Mutations in a Minibinder for a Treponema Primase-like Protein

The target was a primase-like DNA-binding domain-containing protein from Treponema, possibly a single domain of it.

Target sequence: MDSVGPFMAECFDYDASNKWRITTRQLYDTYVKWCTKNNERVMTQKWLSMRVFEKGFQRKRTNGQTLWLGLILRAEWH

Starting binder sequence: HHIIIIFRHIINMSKGGKEDKEMLEILDKLYDILEKLDEIIDENSDKYTEEEKESLDEMYNEAENFILYEKLKVEKEIEAA

Predicted complex (target, then binder):
């Protein structure tokens, strides 16, 4: 059972141009909130990163920060 | 640049003679080393020029993506078995 798919679908809009970016901290903090709301087991940030990478999203380090590309956090999850 | 060559060499030397689970352990350790390097670079960021910082970011990006891609490949091989 893949909980990452539902997490991503509920929390983010996708930007195919990769203009919109979020930090790895913001992604994980949102994931913890989603897991709590949905009574899902919280996995590690390392595990989550592999699952998001598996779904085809890119990470890029710039100015000392690691960012996920093409993810826009939906307003209800701010 | 050199860290990617080293990681690639270690992974290439491990192929063919290692079980998939052992390869995942090696890749996990390489990723942990990369995270440690990130910490050291951040702690010493004031000692680098902007050009050096860009080069370190590029090196980090290449190494991280290589490791993540290799881990995904091995996970898929395990699932296929």

All structures and binding effects described here were computed rather than measured, and may be mistaken.

Trial 1. D42E/D57N/L68Q/L72M replaced two binder aspartates that formed salt bridges with target Arg61 and two leucines that lay against target Met50 and Phe53. The variant was predicted to bind the target worse than the starting design. No reliable complex emerged. Removing a negative charge and making a hydrophobic position polar could both have contributed.

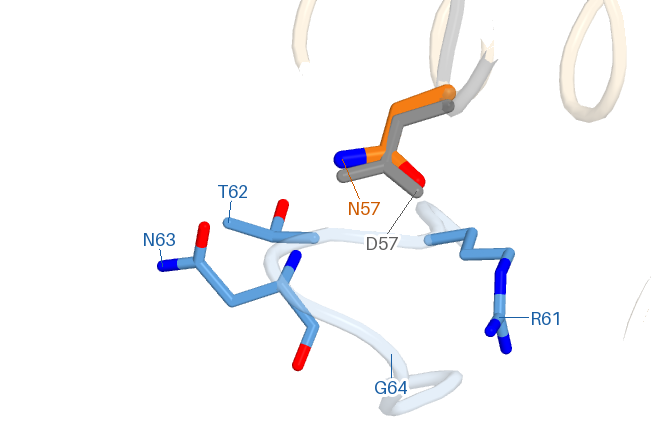
D57N is shown near target Arg61, Thr62, Asn63 and Gly64, with the old side chain in gray, the new one in orange and target residues in blue. In every panel, a dashed line is a polar contact in that particular model; the text follows the consensus of the predictions, so the two can differ.

Trial 2. D32E/D42M altered two salt-bridging residues in the binder's second helix, Asp32 opposite target Lys46 and Asp42 opposite target Arg61. This form was predicted to grip the target less tightly than the starting design. Its placement was uncertain, so the cause can only be inferred: methionine cannot pair with arginine by charge, and the longer glutamate may have fitted poorly.

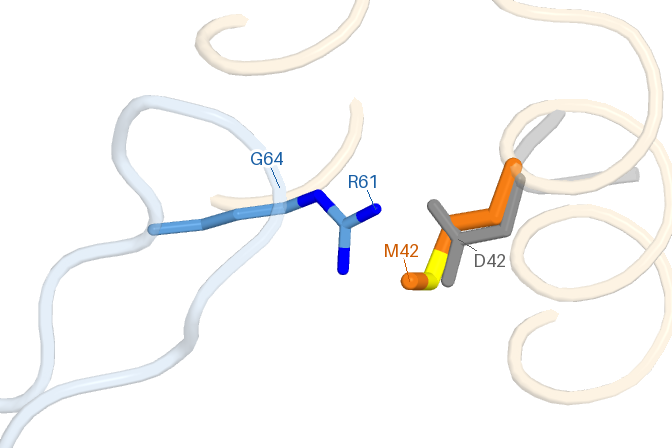
D42M is shown with target Arg61 and Gly64.

Trial 3. K71L/E75L changed the third helix, where binder Lys71 rested on target Met50 and Glu75 paired with target Arg51. Carrying both mutations, the binder was expected to be about as strong as the starting design, which was retained. Both leucines touched Met50, but the salt bridge to Arg51 disappeared, as did one between binder Lys76 and target Glu54. Better hydrophobic contact may have been offset by lost charge pairing.

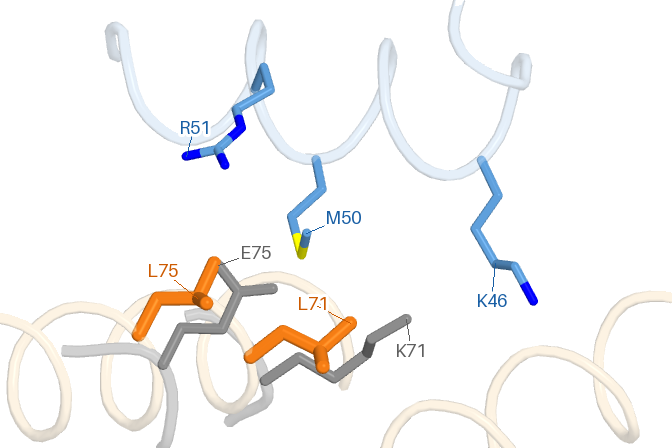
E75L and K71L are shown with target Lys46, Met50 and Arg51.

Trial 4. K71L alone replaced the binder lysine lying against target Met50. The variant was a better predicted binder than the starting design and became the best design so far. Leu71 kept the contact, probably suiting the nonpolar methionine better than a charged residue had. Binder Glu64 and Leu68 also settled against target Arg59, although Asp42 and Asn61 lost bonds to target Arg61. By comparison, E75L appeared to have cancelled this benefit in trial 3.

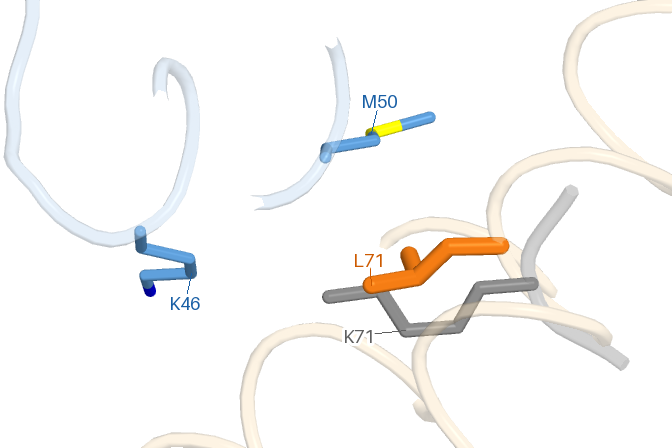
K71L is shown with target Lys46 and Met50.

Trial 5. D38E lengthened an acidic side chain in the second helix that formed a salt bridge with target Arg61. This form was modelled as gripping less tightly than the best design so far. Glu38 kept the bridge and added packing against Arg61, and binder Asp42 and Asn61 recovered their bonds to it, while Leu68 lost contact with target Arg59. These mostly favorable changes did not explain the decline.

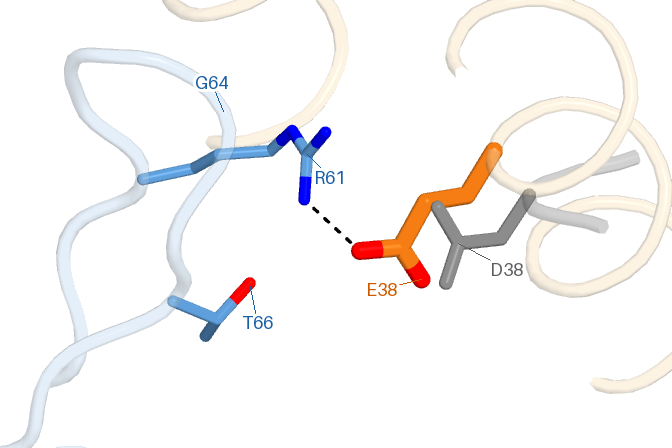
D38E is shown with target Arg61, Gly64 and Thr66.

Trial 6. D57F/E64K/L68Y/Y69F altered the third helix. Binder Asp57 had bonded to target Arg61 and the backbone of the Asn63–Gly64 loop, Glu64 had paired with target Arg59, and Leu68 and Tyr69 had both touched target Phe53. With these mutations, the binder was predicted to be far weaker than the best design so far. No dependable binding mode was found. Plausibly, phenylalanine could not replace the aspartate's polar bonds, and lysine was repelled by Arg59.

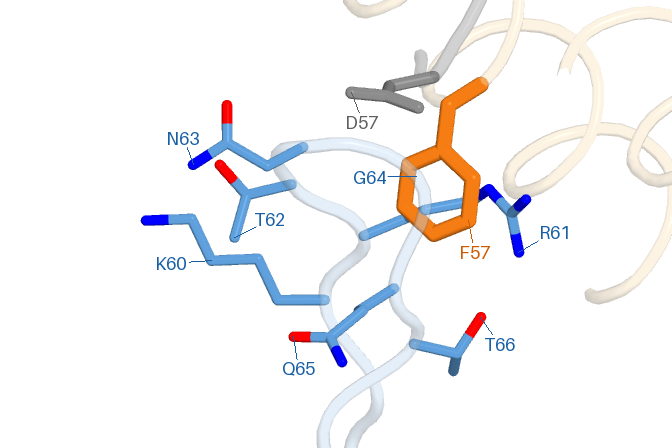
D57F, overlaid on the earlier design's pose, is shown with target residues Lys60 through Thr66.

Trial 7. Y31I/D57G/E64Q/K76H replaced binder Tyr31, which lay against target Lys46, together with Asp57, Glu64 and Lys76, the salt-bridge partners of target Arg61, Arg59 and Glu54, respectively. The variant was a far worse predicted binder than the best design so far. It could not be positioned with confidence. The loss of complementary charges was a likely cause, and glycine may also have destabilized the third helix.

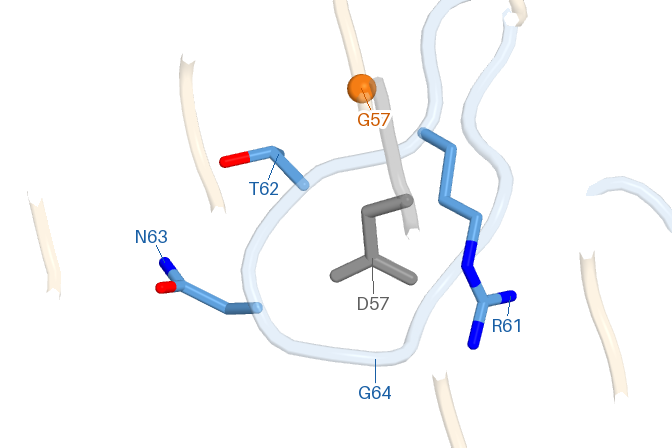
D57G is shown with target Arg61, Thr62, Asn63 and Gly64.

Trial 8. Y60I/N61D changed adjacent binder residues facing a target strand, where Tyr60 touched Arg61 and Asn61 touched Lys60 and Arg61. This form was expected to hold the target less tightly than the best design so far. The model gave no trustworthy arrangement, leaving the result unexplained, particularly since an aspartate would seem suited to these basic neighbors.

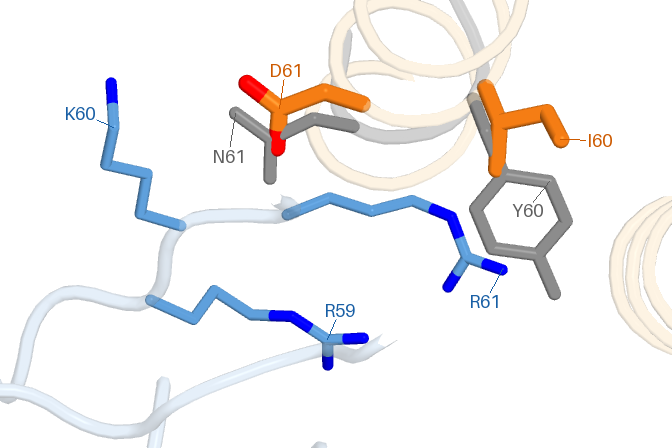
N61D and Y60I are shown with target Arg59, Lys60 and Arg61.

Trial 9. L24F/E35M replaced two residues of the binder's second helix, neither in steady contact with the target. Carrying them, the binder was predicted to be stronger, and it became the best design so far. Phe24 reached target Met50, Met35 made no lasting contact, and binder Asn61 regained its hydrogen bond to the backbone of target Arg61. The larger ring may have extended the hydrophobic cover over Met50, although neither mutation was tested alone.

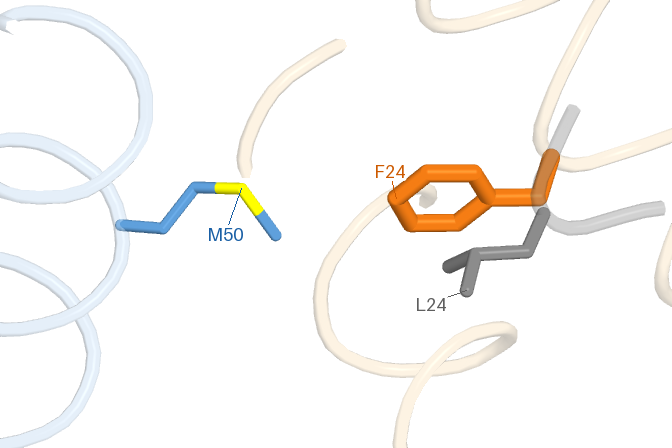
L24F is shown with target Met50.

Trial 10. N65Y/E75P replaced binder Asn65, which only grazed target Phe53 and Arg59, and Glu75, the partner of target Arg51. The variant was computed to bind far worse than the best design so far. No well-defined complex resulted. Proline removed the charge and, lacking a backbone amide hydrogen, probably distorted the third helix; the bulky tyrosine may also have crowded the interface.

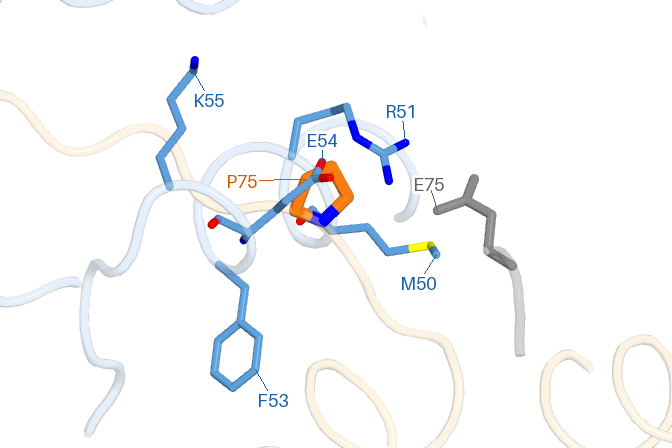
E75P, overlaid on the earlier design's pose, is shown with target Met50, Arg51, Phe53, Glu54 and Lys55.

Trial 11. N12K/E64D/L68F/L71F combined a mutation away from the interface with changes to binder Glu64, bonded to target Arg59 and Thr66, Leu68, against target Phe53 and Arg59, and Leu71, against target Met50. This form had a far looser predicted grip than the best design so far. Asp64 kept the salt bridge but lost the hydrogen bond to Thr66. Phe68 additionally reached target Ser49 and Met50, and Phe71 stayed on Met50, while binder Phe24 lost it. The added rings may have overfilled this patch.

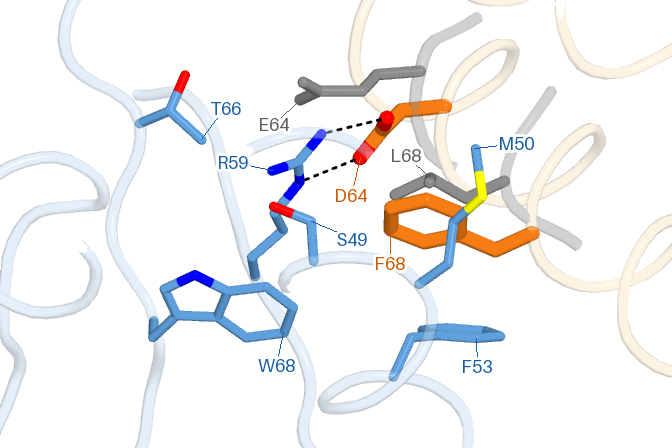
L68F and E64D are shown with target Ser49, Met50, Phe53, Arg59, Thr66 and Trp68.

Trial 12. Y31W/D38E/N61D/A63S changed binder Tyr31, against target Lys46, Asp38 and Asn61, bonded to the side chain and backbone of target Arg61, respectively, and Ala63, which had no steady contact. With these mutations, the binder was expected to be stronger, and it became the best design so far. Trp31 covered target Lys46 and Ser49, Glu38 and Asp61 added packing against Arg61, binder Asp42 regained its salt bridge, and Ser63 stayed clear. The broader ring and added acidity may have helped. D38E and N61D had appeared in setbacks in trials 5 and 8, so either context mattered or other mutations outweighed them.

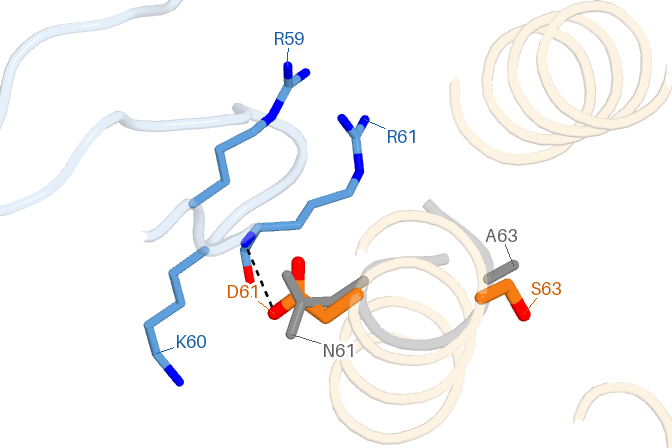
N61D and A63S are shown with target Arg59, Lys60 and Arg61.

Trial 13. D28S/Y60I replaced binder Asp28, whose contacts with target Lys46 included a salt bridge, and Tyr60, which lay against target Arg61. The variant was a better predicted binder and became the best design so far. Ser28 hydrogen-bonded to Lys46 and Ile60 still touched Arg61, although Lys46 lost its salt bridges to both Asp28 and binder Asp32. Binder Trp31 now reached target Arg59, Asn65 bonded to that arginine's backbone, and Glu38 bonded to target Thr66. The smaller side chains may have let the helices seat more closely.

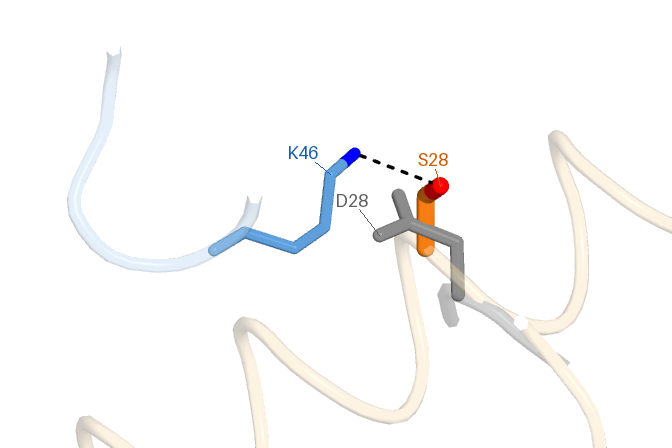
D28S is shown with target Lys46.

Trial 14. E19D/K29E altered a binder loop residue and a second-helix residue, neither in regular contact with the target. This form was predicted to grip about as tightly as the best design so far and was not kept. Neither new side chain engaged the target. Salt bridges from binder Asp32 and Lys76 returned and the Ser28 hydrogen bond was lost, apparently with little net effect.

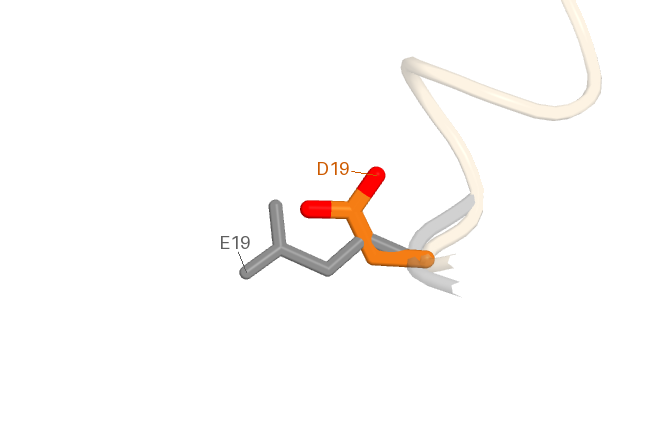
E19D is shown with no target residue close enough to be drawn.

Trial 15. D57N removed the charge from binder Asp57, which paired with target Arg61, touched Thr62 and bonded to the backbone of Asn63 and Gly64. Carrying it, the binder was modelled as weaker than the best design so far. Asn57 touched and hydrogen-bonded to Arg61 but lost the salt bridge and the other contacts. Since the two side chains are similar in size, the carboxylate itself appeared to matter.

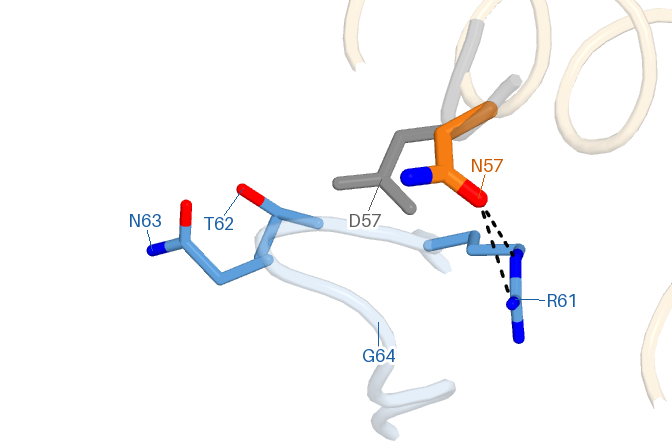
D57N is shown with target Arg61, Thr62, Asn63 and Gly64.

Trial 16. R8K/T49S made conservative changes in the binder's first helix and a loop, both without steady target contacts. The variant was about as good a predicted binder as the best design so far, which was retained. The new residues also stayed off the target, and the unchanged interface probably accounted for the result.

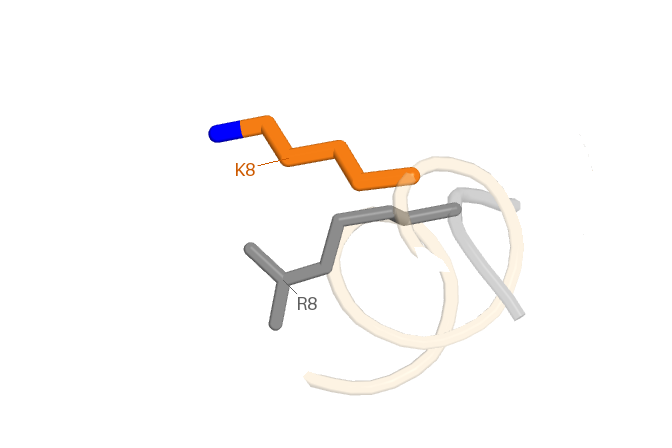
R8K is shown with no target residue near enough to appear.

Trial 17. M35Q/D61N/L68F/Y69E replaced binder Met35, which brushed target Gln45 and Arg59, Asp61, bonded to the backbone of target Arg61, Leu68, against target Ser49, Met50 and Phe53, and Tyr69, also against Phe53. This form was expected to grip far less tightly than the best design so far. Asn61 kept the backbone bond, Glu69 still touched Phe53 and Phe68 added target Arg59, but binder Trp31 and Asn65 lost their contacts with that arginine. As in trial 11, Phe68 may have been too bulky, and a charge beside Phe53 may have compounded the loss.

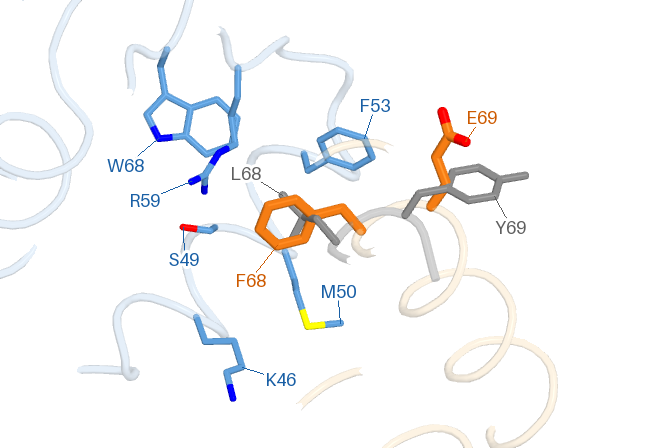
L68F and Y69E are shown with target Lys46, Ser49, Met50, Phe53, Arg59 and Trp68.

Trial 18. F24L/D57S shrank binder Phe24, which rested on target Met50, and Asp57, which held target Arg61 and the adjoining loop. With both mutations, the binder was predicted to be far weaker than the best design so far. Leu24 left Met50 and merely skimmed target Trp47, while Ser57 retained only packing against Arg61. Hydrogen bonds from binder Glu38 and Asn65 also disappeared. Weakening both ends of the interface together probably explained the size of the decline.

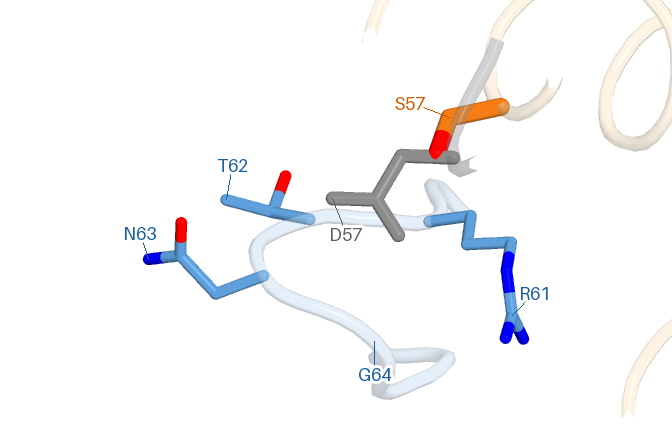
D57S is shown with target Arg61, Thr62, Asn63 and Gly64.

The best design overall came from trial 13 and carried L24F/D28S/Y31W/E35M/D38E/Y60I/N61D/A63S/K71L. It was predicted to bind far better than the starting design, with a confidently modelled interface.

Final binder sequence: HHIIIIFRHIINMSKGGKEDKEMFEILSKLWDILMKLEEIIDENSDKYTEEEKESLDEMIDESENFILYELLKVEKEIEAA

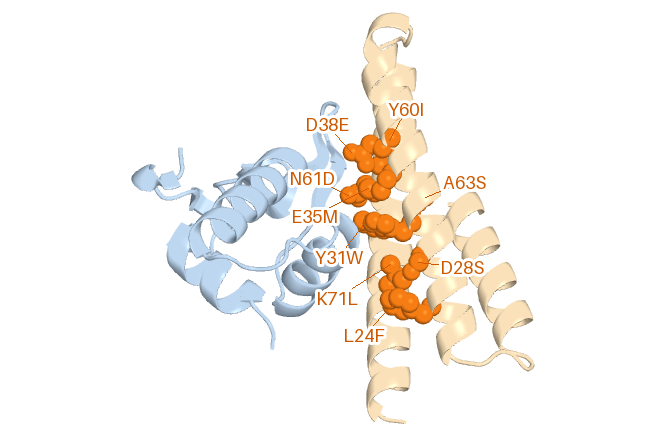
The final complex is shown with the target in pale blue, the binder in pale orange and side chains that differ from the start as orange spheres.

The predictions favored acidic side chains facing the target's basic strand. Binder Glu38, Asp42, Asp57 and Asp61 surrounded target Arg61, with Ile60 supplying nonpolar contact, while Glu64 and Asn65 engaged target Arg59. Aspartate at binder position 57 was especially well supported: it also bonded to the loop backbone, and every variant lacking it fared worse.

Over target Met50 and Phe53, the predictions favored hydrophobic residues of suitable size: binder Phe24, Leu68, Tyr69, Leu71 and Leu72, bordered by Glu75 paired with target Arg51. Leucine in place of lysine at position 71 was the only gain traced to a single mutation. Target Lys46 was well accommodated by binder Trp31 and Ser28 without a salt bridge.

The predictions argued against neutralizing binder Asp57 and, from combined mutations only, against aromatic rings at position 68, changes to Glu64 and proline in the third helix. Mutations that stayed away from the interface made little difference on their own, and additional contacts did not guarantee stronger predicted binding.